Engineer: The target is the human adapter SH3BGRL: VIRVYIASSSGSTAIKKKQQDVLGFLEANKIGFEEKDIAANEENRKWMRENVPENSRPATGYPLPPQIFNESQYRGDYDAFFEARENNAVYAFLGLTAPPGSKEAEVQAKQQA

The starting antibody Fv, with heavy (HC) and light (LC) chains each numbered sequentially, is: VH: EVQLVESGAEVKKPGSSVKVSCKASGGTFSSYAISWVRQAPGQGPEWMGGIIPILGIAKYAPKFQGRVTITADDFAGTVYMELSSLRSEDTAMYYCARDEYWGSGMDVWGKGTTVTVSS VL: QSVLTQPPSVSAAPGQKVTISCSGSSSNIGNDYVSWYQQLPGTAPKLLIYDNNKRPSGIPDRFSGSKSGTSATLGITGLQTGDEANYYCGTWDSSLSAGVVFGGGTKLTVL

Predicted complex (target, then binder):
């Protein structure tokens, strides 16, 4: 199950848009996911702090939502998601198999050939 | 290096309100929490509440719920604490402090500002 | 009436070792990270230990922290006269009225 850590109460327009981009993409492609709201539940915030890898944390401060996991495996932040989408590699980024006949499956077949 | 600077000392009458600011110099709050902690003469520190400005998360100690409001101006890099219905018991040193996670370690403290409530 | 209980005072001679205890419950120390603070007279508190047992940069290794069950301990070795201060533990309390709580403080006297 894909888990997306979000802050429902964020005052940042940038964070709101990034969260919407991620969640909207997952919904549009019918990828199953859970939202983990760090504003509603301190245990979600604690877990996110503990599980974003040290090399993926900002130089200062707390890792910011959205943060994307497959179960407990860290997949990345918004920038990593955006780059994967630009390269037709979102399923690989999420640790999922691209649907047969999808654009991503086609791109991956060409890269291997 | 980040330093926190509270606004200047205040003398207030009972029943009034006070609003204290906390500004980061040399940096921003980023994703840190900013807590307000007060300390009455001869007493230990007492957490009043805090805010994580970029996430819009504010929490308040139950003792102060309804009397304290903590807000942030992300552009100005400033957090505010307003305490209403002041009593003589509110006379204390008020600190702002930076924390990555509630209570795990407040690593940067302001020098504090005194609020005196007298009639 | 602190949620976290510390002895009111401890004392020892220069060069010796002391420990300062902080007793809590399953809703705070038992389930959350503990921090320790030194407060010299007339100054703001200073972080000594975070995340139970980690030291910020600039804190000498003669300061140590540990946690067991619902109790935490600050250890100070090689006592110096400059260590004379009040010491506070702090943590998150997750009970119904959740918030950060501090101990009542321990005054360390270096004889």
């Amino acid at each position: 199950v894909i888990r997306v850590y979000i802050a429902s109460s964020s005052g940042s327009t940038a964070i709101k848009k990034k969260q919407q981009d991620v969640l909207g993409f997952l919904e549009a492609n019918k990828i199953g996911f859970e939202e983990k709201d760090i504003a509603a539940n301190e245990e979600n915030r604690k877990w996110m702090r503990e599980n974003v890898p040290e090399n993926s944390r900002p130089a200062t401060g707390y890792p910011l939502p959205p943060q994307i996991f497959n179960e407990s495996q860290y997949r990345g932040d918004y920038d990593a998601f955006f780059e994967a989408r630009e390269n037709n590699a979102v399923y690989a980024f999420l640790g999922l198999t691209a649907p047969p006949g999808s654009k991503e499956a086609e791109v991956q077949a060409k890269q291997q050939a | 290096e980040v330093q926190l600077v509270e606004s200047g000392a205040e003398v207030k009458k009972p029943g009034s309100s006070v609003k204290v600011s906390c500004k980061a110099s040399g940096g921003t709050f980023s994703s840190y929490a900013i807590s307000w902690v007060r300390q009455a003469p001869g007493q230990g520190p007492e957490w009043m509440g805090g805010i994580i400005p970029i996430l819009g998360i504010a929490k308040y100690a139950p003792k102060f719920q309804g009397r304290v409001t903590i807000t942030a101006d992300d552009f100005a890099g400033t957090v505010y604490m307003e305490l209403s219905s002041l009593r003589s018991e509110d006379t204390a040193m008020y600190y702002c402090a930076r924390d990555e996670y509630w209570g795990s370690g407040m690593d940067v403290w302001g020098k504090g500002t005194t609020v005196t409530v007298s009639s | 009436q602190s949620v976290l209980t510390q002895p009111p005072s401890v004392s020892a001679a220069p060069g010796q070792k002391v420990t300062i205890s902080c007793s809590g419950s399953s809703s705070n120390i038992g389930n959350d990270y503990v921090s320790w603070y030194q407060q010299l007279p007339g100054t703001a508190p200073k972080l000594l230990i975070y995340d139970n047992n980690k030291r910020p940069s600039g804190i000498p290794d003669r300061f140590s922290g540990s946690k067991s069950g619902t109790s935490a301990t600050l250890g100070i070795t090689g006592l110096q006269t400059g260590d004379e201060a009040n010491y506070y533990c702090g943590t998150w309390d997750s009970s119904l009225s959740a918030g950060v709580v501090f101990g009542g403080g321990t005054k360390l006297t270096v004889l």

Analyst: Every structure and outcome here is a computed view of the interface, not a laboratory measurement.

Engineer: With the starting design as the template, what do HC Gly50Glu and LC Asp32Asn do?

Analyst: They are predicted to be neutral, so the template stays. LC Asp32's salt bridge with target Lys46 fades to a faint contact once the charge is gone, and HC Glu50 only grazes target Arg45. Target Tyr62 gains packing from HC Trp102 but loses contact with HC Ser31.

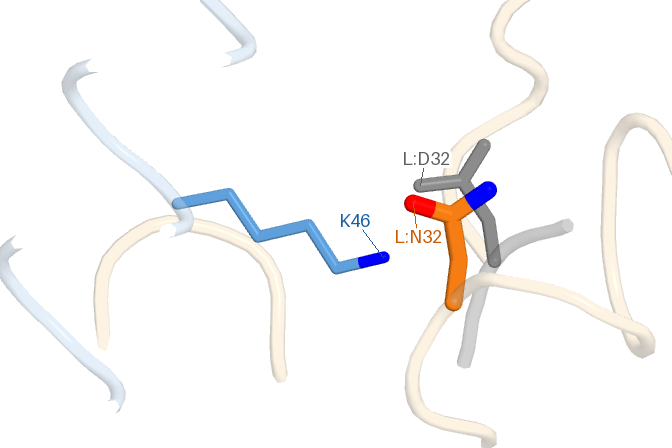
LC Asp32Asn is shown with target Lys46, the old side chain in gray, the new in orange and the target in blue. Each close-up shows one of several predicted models, with close polar atoms joined by dashes; the discussion ignores those that don't recur across predictions.

Engineer: What about LC Asp32Asn with LC Ser94Arg?

Analyst: That mutant is predicted to be strongly deleterious and is dropped. LC Asp32 had paired with target Lys46, while LC Ser94 had no stable partner. No reliable complex emerges, so the new contacts are unknown.

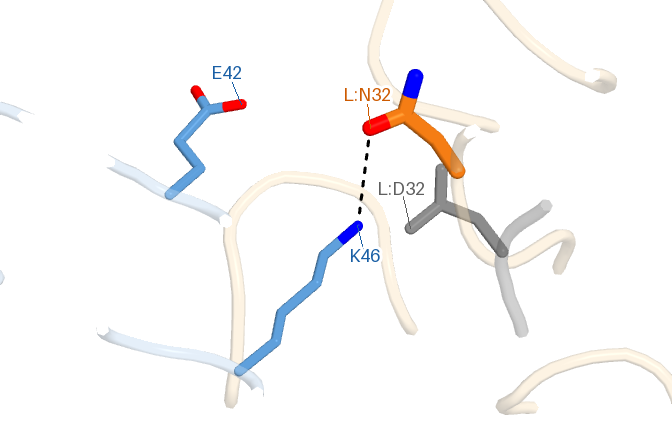
LC Asp32Asn is shown with target Glu42 and Lys46.

Engineer: And HC Ser31Asn, HC Ile52Phe and HC Gly103Asp?

Analyst: Together they are predicted to be beneficial, and this becomes the template. HC Asp103 forms a salt bridge with target Arg49, where glycine offered no side chain. HC Phe52 lies against target Tyr62, an aromatic partner, whereas isoleucine met target Arg45. HC Asn31 gives up serine's packing against target Tyr62 and Leu64, but rests on Gly61 and hydrogen-bonds to that loop's backbone at Thr60 and Tyr62. Any of the three mutations could be responsible.

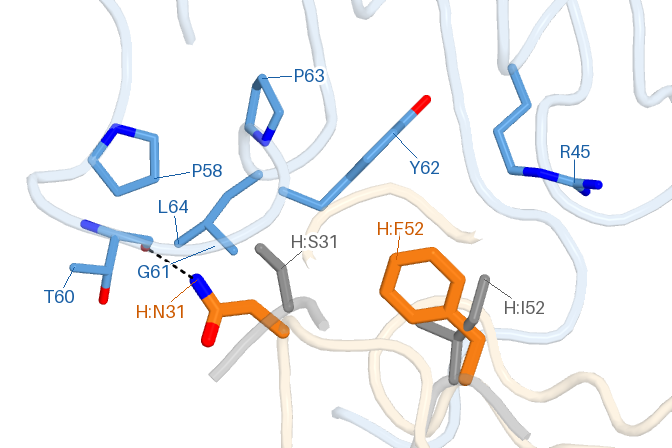
HC Ser31Asn and HC Ile52Phe are shown with target Arg45, Thr60, Gly61, Tyr62 and Leu64.

Engineer: How do HC Ser35His, HC Gly50Trp and LC Asp32Glu fare?

Analyst: The prediction is neutral, and none is kept. The longer LC Glu32 reaches a salt bridge with target Lys46, which aspartate only brushes in this template. HC Trp50 skims target Arg45, HC His35 finds no partner, and LC Tyr33 loses its packing against target Glu50.

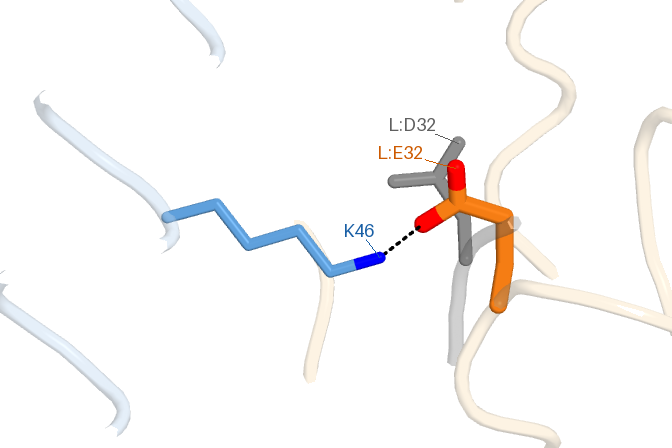
LC Asp32Glu is shown with target Lys46.

Engineer: What happens with HC Ile54Trp, HC Glu100Tyr and LC Ala98Tyr?

Analyst: They are predicted to be severely deleterious, so the template stands. HC Ile54 had nestled against target Ile15 and Leu64, HC Glu100 had hydrogen-bonded to the backbone of target Gly61, and LC Ala98 had grazed target Glu42. The larger rings may not fit, but the mutant cannot be placed confidently enough to tell.

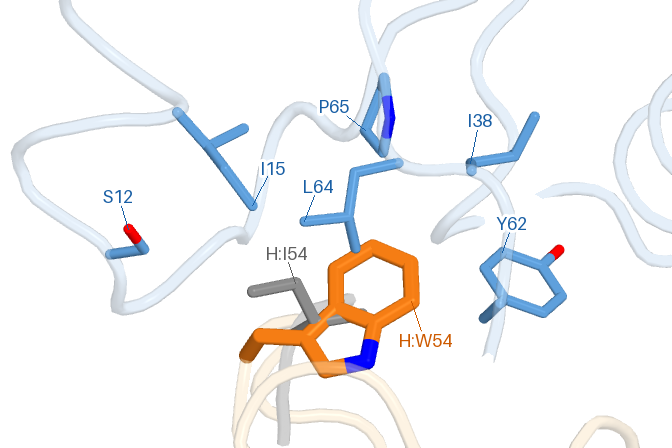
HC Ile54Trp is shown with target Ser12, Ile15, Ile38, Tyr62, Leu64 and Pro65.

Engineer: And HC Ser104Gly, LC Asp32Tyr and LC Trp92Asn?

Analyst: This set is predicted to be deleterious and is left behind. LC Trp92 both packed against and hydrogen-bonded to target Glu42, and the smaller asparagine does neither. LC Tyr32 supplies its own hydrogen bond to that glutamate, perhaps an incomplete replacement. HC position 104 only skims target Arg49 either way.

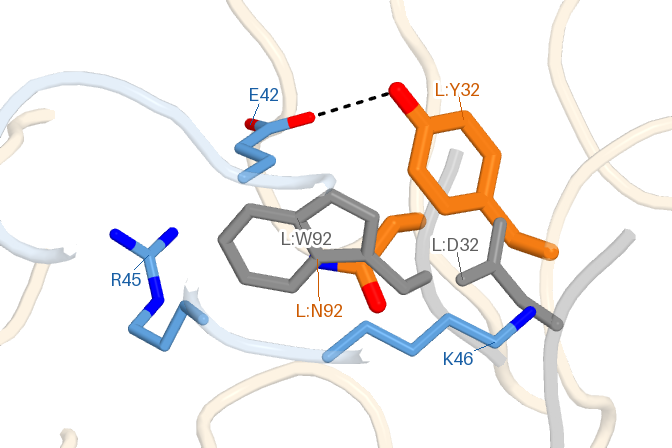
LC Trp92Asn and LC Asp32Tyr are shown with target Glu42, Arg45 and Lys46.

Engineer: What of HC Gly50Trp, HC Lys59Asp and LC Asp32Asn?

Analyst: They are predicted to be beneficial, and all enter the template. The mutated residues' contacts explain little: HC position 59 loses its salt bridge with target Glu42, HC Trp50 grazes target Arg45, and LC Asn32 brushes target Glu42 and Lys46. The gain may be indirect, since HC Ile57 now packs against target Arg45, and HC Trp102 against target Lys46 and Arg49.

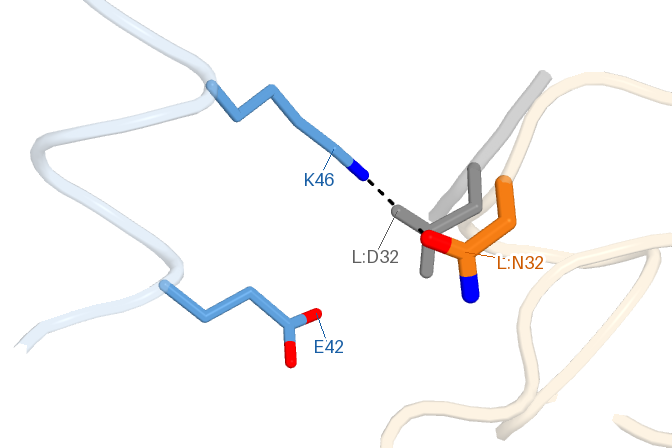
LC Asp32Asn is shown with target Glu42 and Lys46.

Engineer: What follows from HC Ser35His, HC Asp59Lys and HC Gly105Ala?

Analyst: A strongly deleterious effect is predicted, so none carries forward. These positions have no stable target contact before or after. Elsewhere, HC Leu55 trades target Arg45 and Tyr62 for Pro65, and HC Glu100 stops packing against target Gly61, suggesting shifted loops.

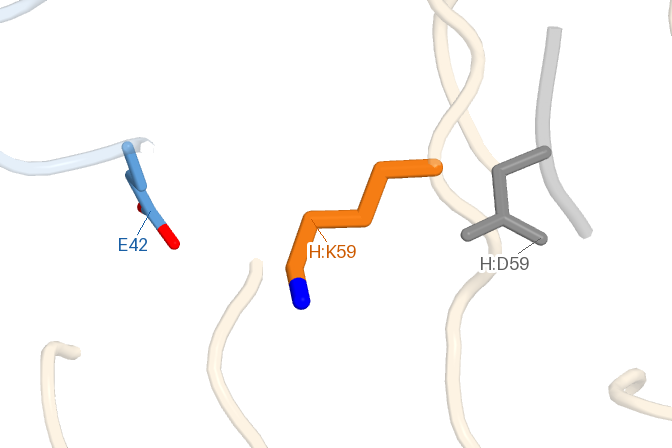
HC Asp59Lys is shown with target Glu42.

Engineer: How about HC Thr28Pro, HC Ser35His and LC Ser94Thr?

Analyst: The mutant is predicted to be neutral, leaving the template unchanged. Neither HC position engages the target, and LC Ser94's hydrogen bond to target Glu42 becomes a light touch. HC Gly56 gains a backbone hydrogen bond to target Ser9, while HC Asn31 lets go of target Thr60, Gly61 and Tyr62.

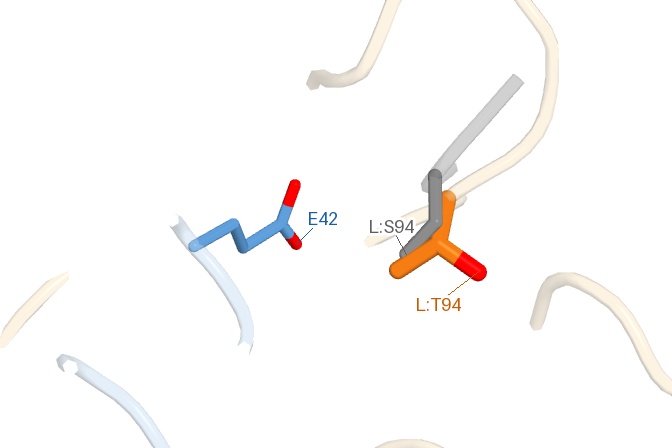
LC Ser94Thr is shown with target Glu42.

Engineer: And HC Asp59Lys with LC Asn32Gln?

Analyst: That pair is predicted to be highly deleterious and is discarded. HC Lys59 regains the salt bridge with target Glu42, and LC Gln32 retains only a faint contact with target Lys46. Meanwhile HC Asn31 and HC Phe52 lose their hold on target Tyr62, which may outweigh the restored charge pair.

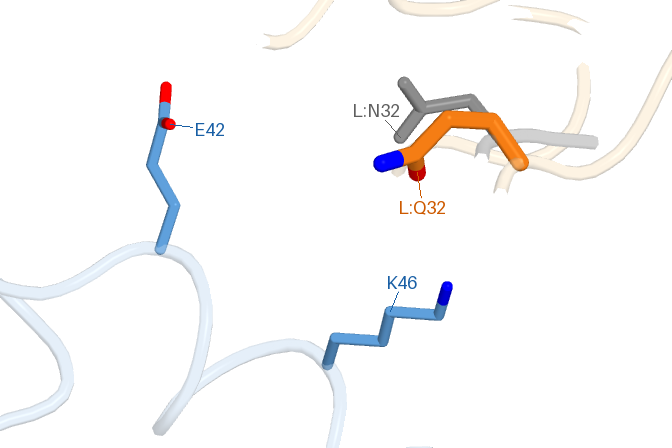
LC Asn32Gln is shown with target Glu42 and Lys46.

Engineer: What if LC Asn32Gln comes with LC Ser97Arg?

Analyst: This too is predicted to be strongly deleterious, and the template remains. LC Asn32 had only brushed the target and LC Ser97 had no lasting contact. With no trustworthy arrangement for the mutant, the contacts offer no explanation.

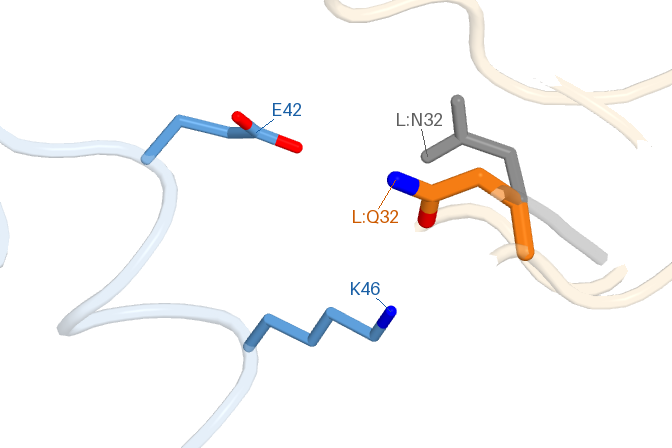
LC Asn32Gln is shown with target Glu42 and Lys46.

Engineer: What do HC Thr28Pro and HC Ser35His do by themselves?

Analyst: They are predicted to be beneficial and join the template. Neither position holds the target before or after, so they may act by shaping the binder's loops. HC Gly56 gains a backbone hydrogen bond to target Ser9, and HC Leu55 exchanges target Arg45 for Pro65. The same pair was neutral alongside LC Ser94Thr, suggesting that threonine offset the gain there.

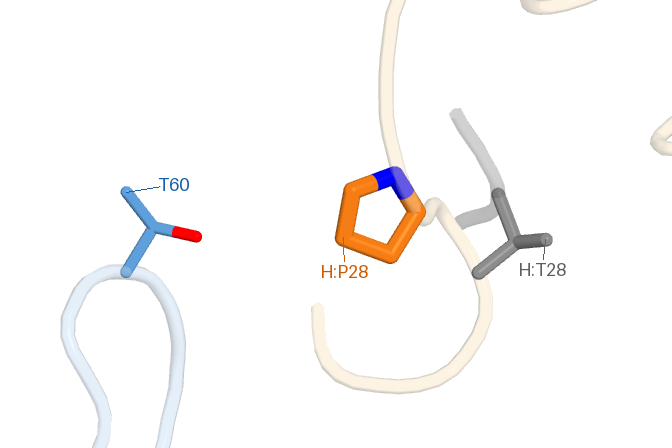
HC Thr28Pro is shown with target Thr60.

Engineer: And HC Trp102Gln alone?

Analyst: It is predicted to be severely deleterious, so tryptophan stays. Its broad ring lay against target Arg45, Lys46, Arg49 and Tyr62. Glutamine probably cannot cover those long side chains and the aromatic ring, and the mutant yields no dependable complex.

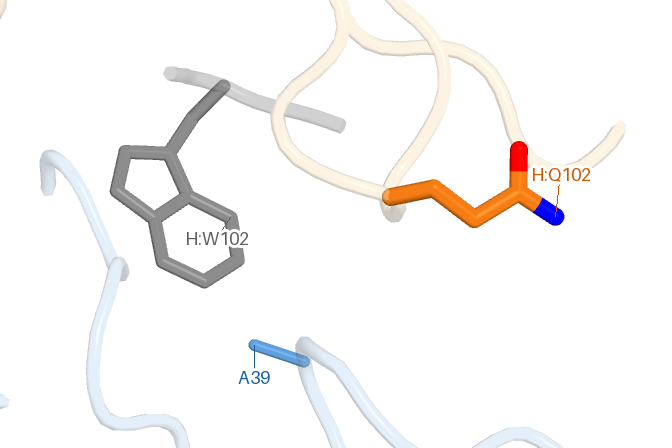
HC Trp102Gln is shown with target Ala39, the old binder overlaid on the new pose.

Engineer: What about HC Gly27Phe, HC Asn31Arg and LC Ser94Thr?

Analyst: These are predicted to be neutral and are not adopted. HC Arg31 packs against target Leu64 in place of asparagine's hydrogen bonds to the backbone of target Thr60 and Tyr62. LC Thr94 loses serine's hydrogen bond to target Glu42, and HC Phe27 has no stable target partner.

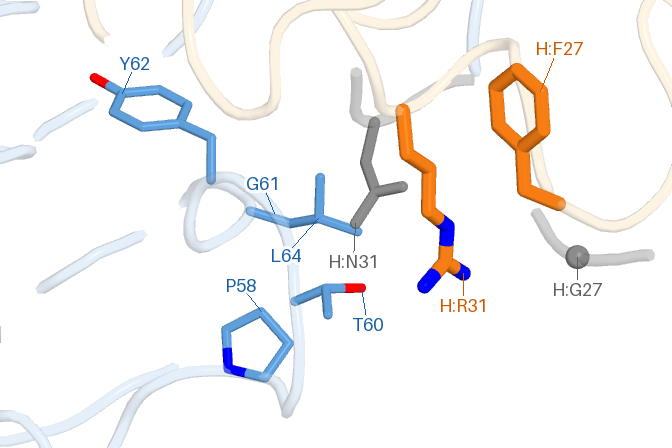
HC Asn31Arg and HC Gly27Phe are shown with target Pro58, Thr60, Gly61, Tyr62 and Leu64.

Engineer: How do HC Pro28Thr, HC Asp59Lys and HC Glu100Asp compare?

Analyst: The prediction is strongly deleterious, so the template holds. The shorter HC Asp100 keeps the hydrogen bond to target Gly61 but loses the packing, and HC position 28 remains unengaged. HC Lys59 again pairs with target Glu42 while HC Asn31 and HC Phe52 lose contacts with target Tyr62.

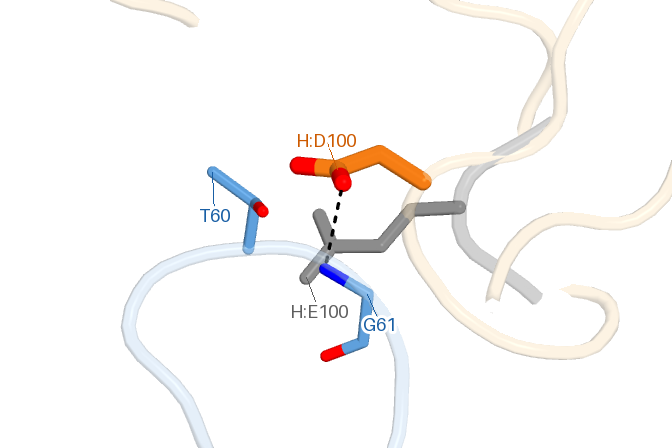
HC Glu100Asp is shown with target Thr60 and Gly61.

Engineer: And HC Asn31Arg with LC Ser94Thr?

Analyst: They are predicted to be highly deleterious and are set aside. Both replace residues that hydrogen-bonded to the target, at Thr60 and Tyr62 for the asparagine and Glu42 for the serine. No reliable placement emerges. The pair was tolerated with HC Phe27, which may therefore support the binder's conformation.

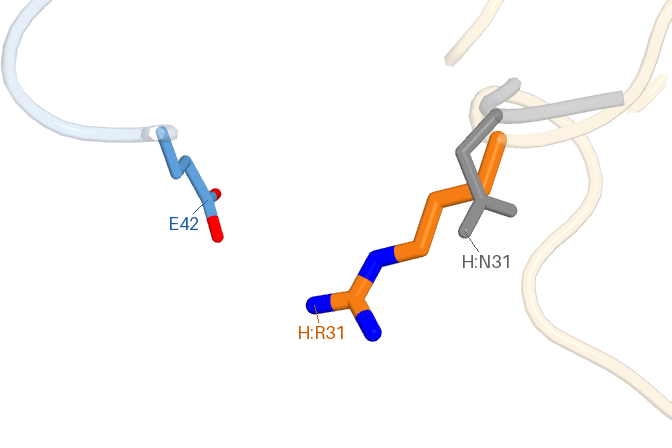
HC Asn31Arg is shown with target Glu42, the old binder overlaid on the new pose.

Engineer: What about HC Gly27Phe with LC Ser94Thr?

Analyst: This mutant is predicted to be slightly beneficial and becomes the template. The contacts do not explain why. HC Phe27, like glycine, has no stable target contact, LC Thr94 only grazes target Glu42 where serine hydrogen-bonded, and HC Asn31 loses its backbone bond with target Tyr62.

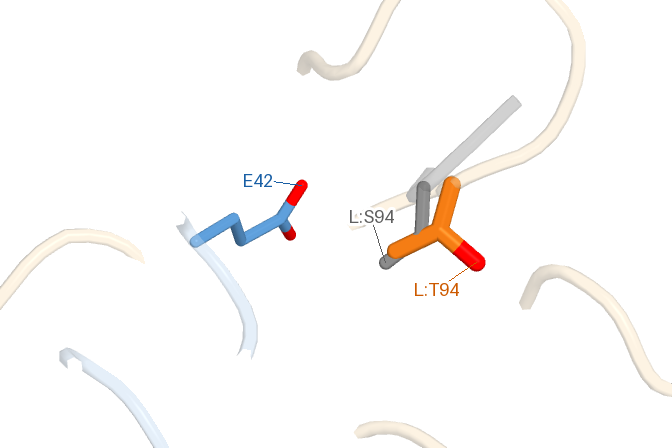
LC Ser94Thr is shown with target Glu42.

Engineer: Which design is best overall?

Analyst: This last template, which is predicted to be far better than the start, with moderate confidence in its interface. It carries HC Gly27Phe, Thr28Pro, Ser31Asn, Ser35His, Gly50Trp, Ile52Phe, Lys59Asp and Gly103Asp, plus LC Asp32Asn and Ser94Thr. Its sequence is: VH: EVQLVESGAEVKKPGSSVKVSCKASGFPFSNYAIHWVRQAPGQGPEWMGWIFPILGIADYAPKFQGRVTITADDFAGTVYMELSSLRSEDTAMYYCARDEYWDSGMDVWGKGTTVTVSS VL: QSVLTQPPSVSAAPGQKVTISCSGSSSNIGNNYVSWYQQLPGTAPKLLIYDNNKRPSGIPDRFSGSKSGTSATLGITGLQTGDEANYYCGTWDTSLSAGVVFGGGTKLTVL

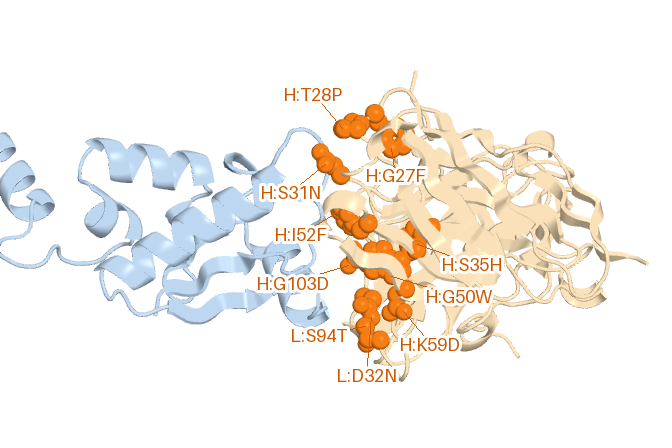
The final complex shows the target in pale blue, the binder in pale orange and side chains that differ from the start as orange spheres.

Engineer: So what does this target want from a binder?

Analyst: The predictions favor aromatic packing and acidic partners at the target's basic helix, around Arg45, Lys46 and Arg49. HC Trp102 has the clearest support, from a single mutation. HC Trp50 and HC Tyr101 add packing, while HC Asp103 and LC Asp51 pair with target Arg49. LC Trp92 offers target Glu42 both a ring and a hydrogen bond.

Along the target's loops, they favor aromatic HC Phe52 against target Tyr62 and the reach of HC Glu100 to target Gly61. Aliphatic HC Ile54 and HC Leu55 cover target Ile15, Leu64 and Pro65, with their backbones bonding to target Ser10 and Ser9. HC Phe27 and the pair of HC Pro28 and HC His35 appear to help indirectly.

They disfavor trading HC Trp102 for glutamine. More tentatively, because the mutations came in groups, they disfavor shrinking LC Trp92, bulky rings at HC 54 and 100, and glutamine at LC 32. Added positive charge also warrants caution near this basic surface: every mutant that restores HC Lys59 or places arginine at LC 94 or 97 is predicted to be strongly deleterious, even when a salt bridge forms.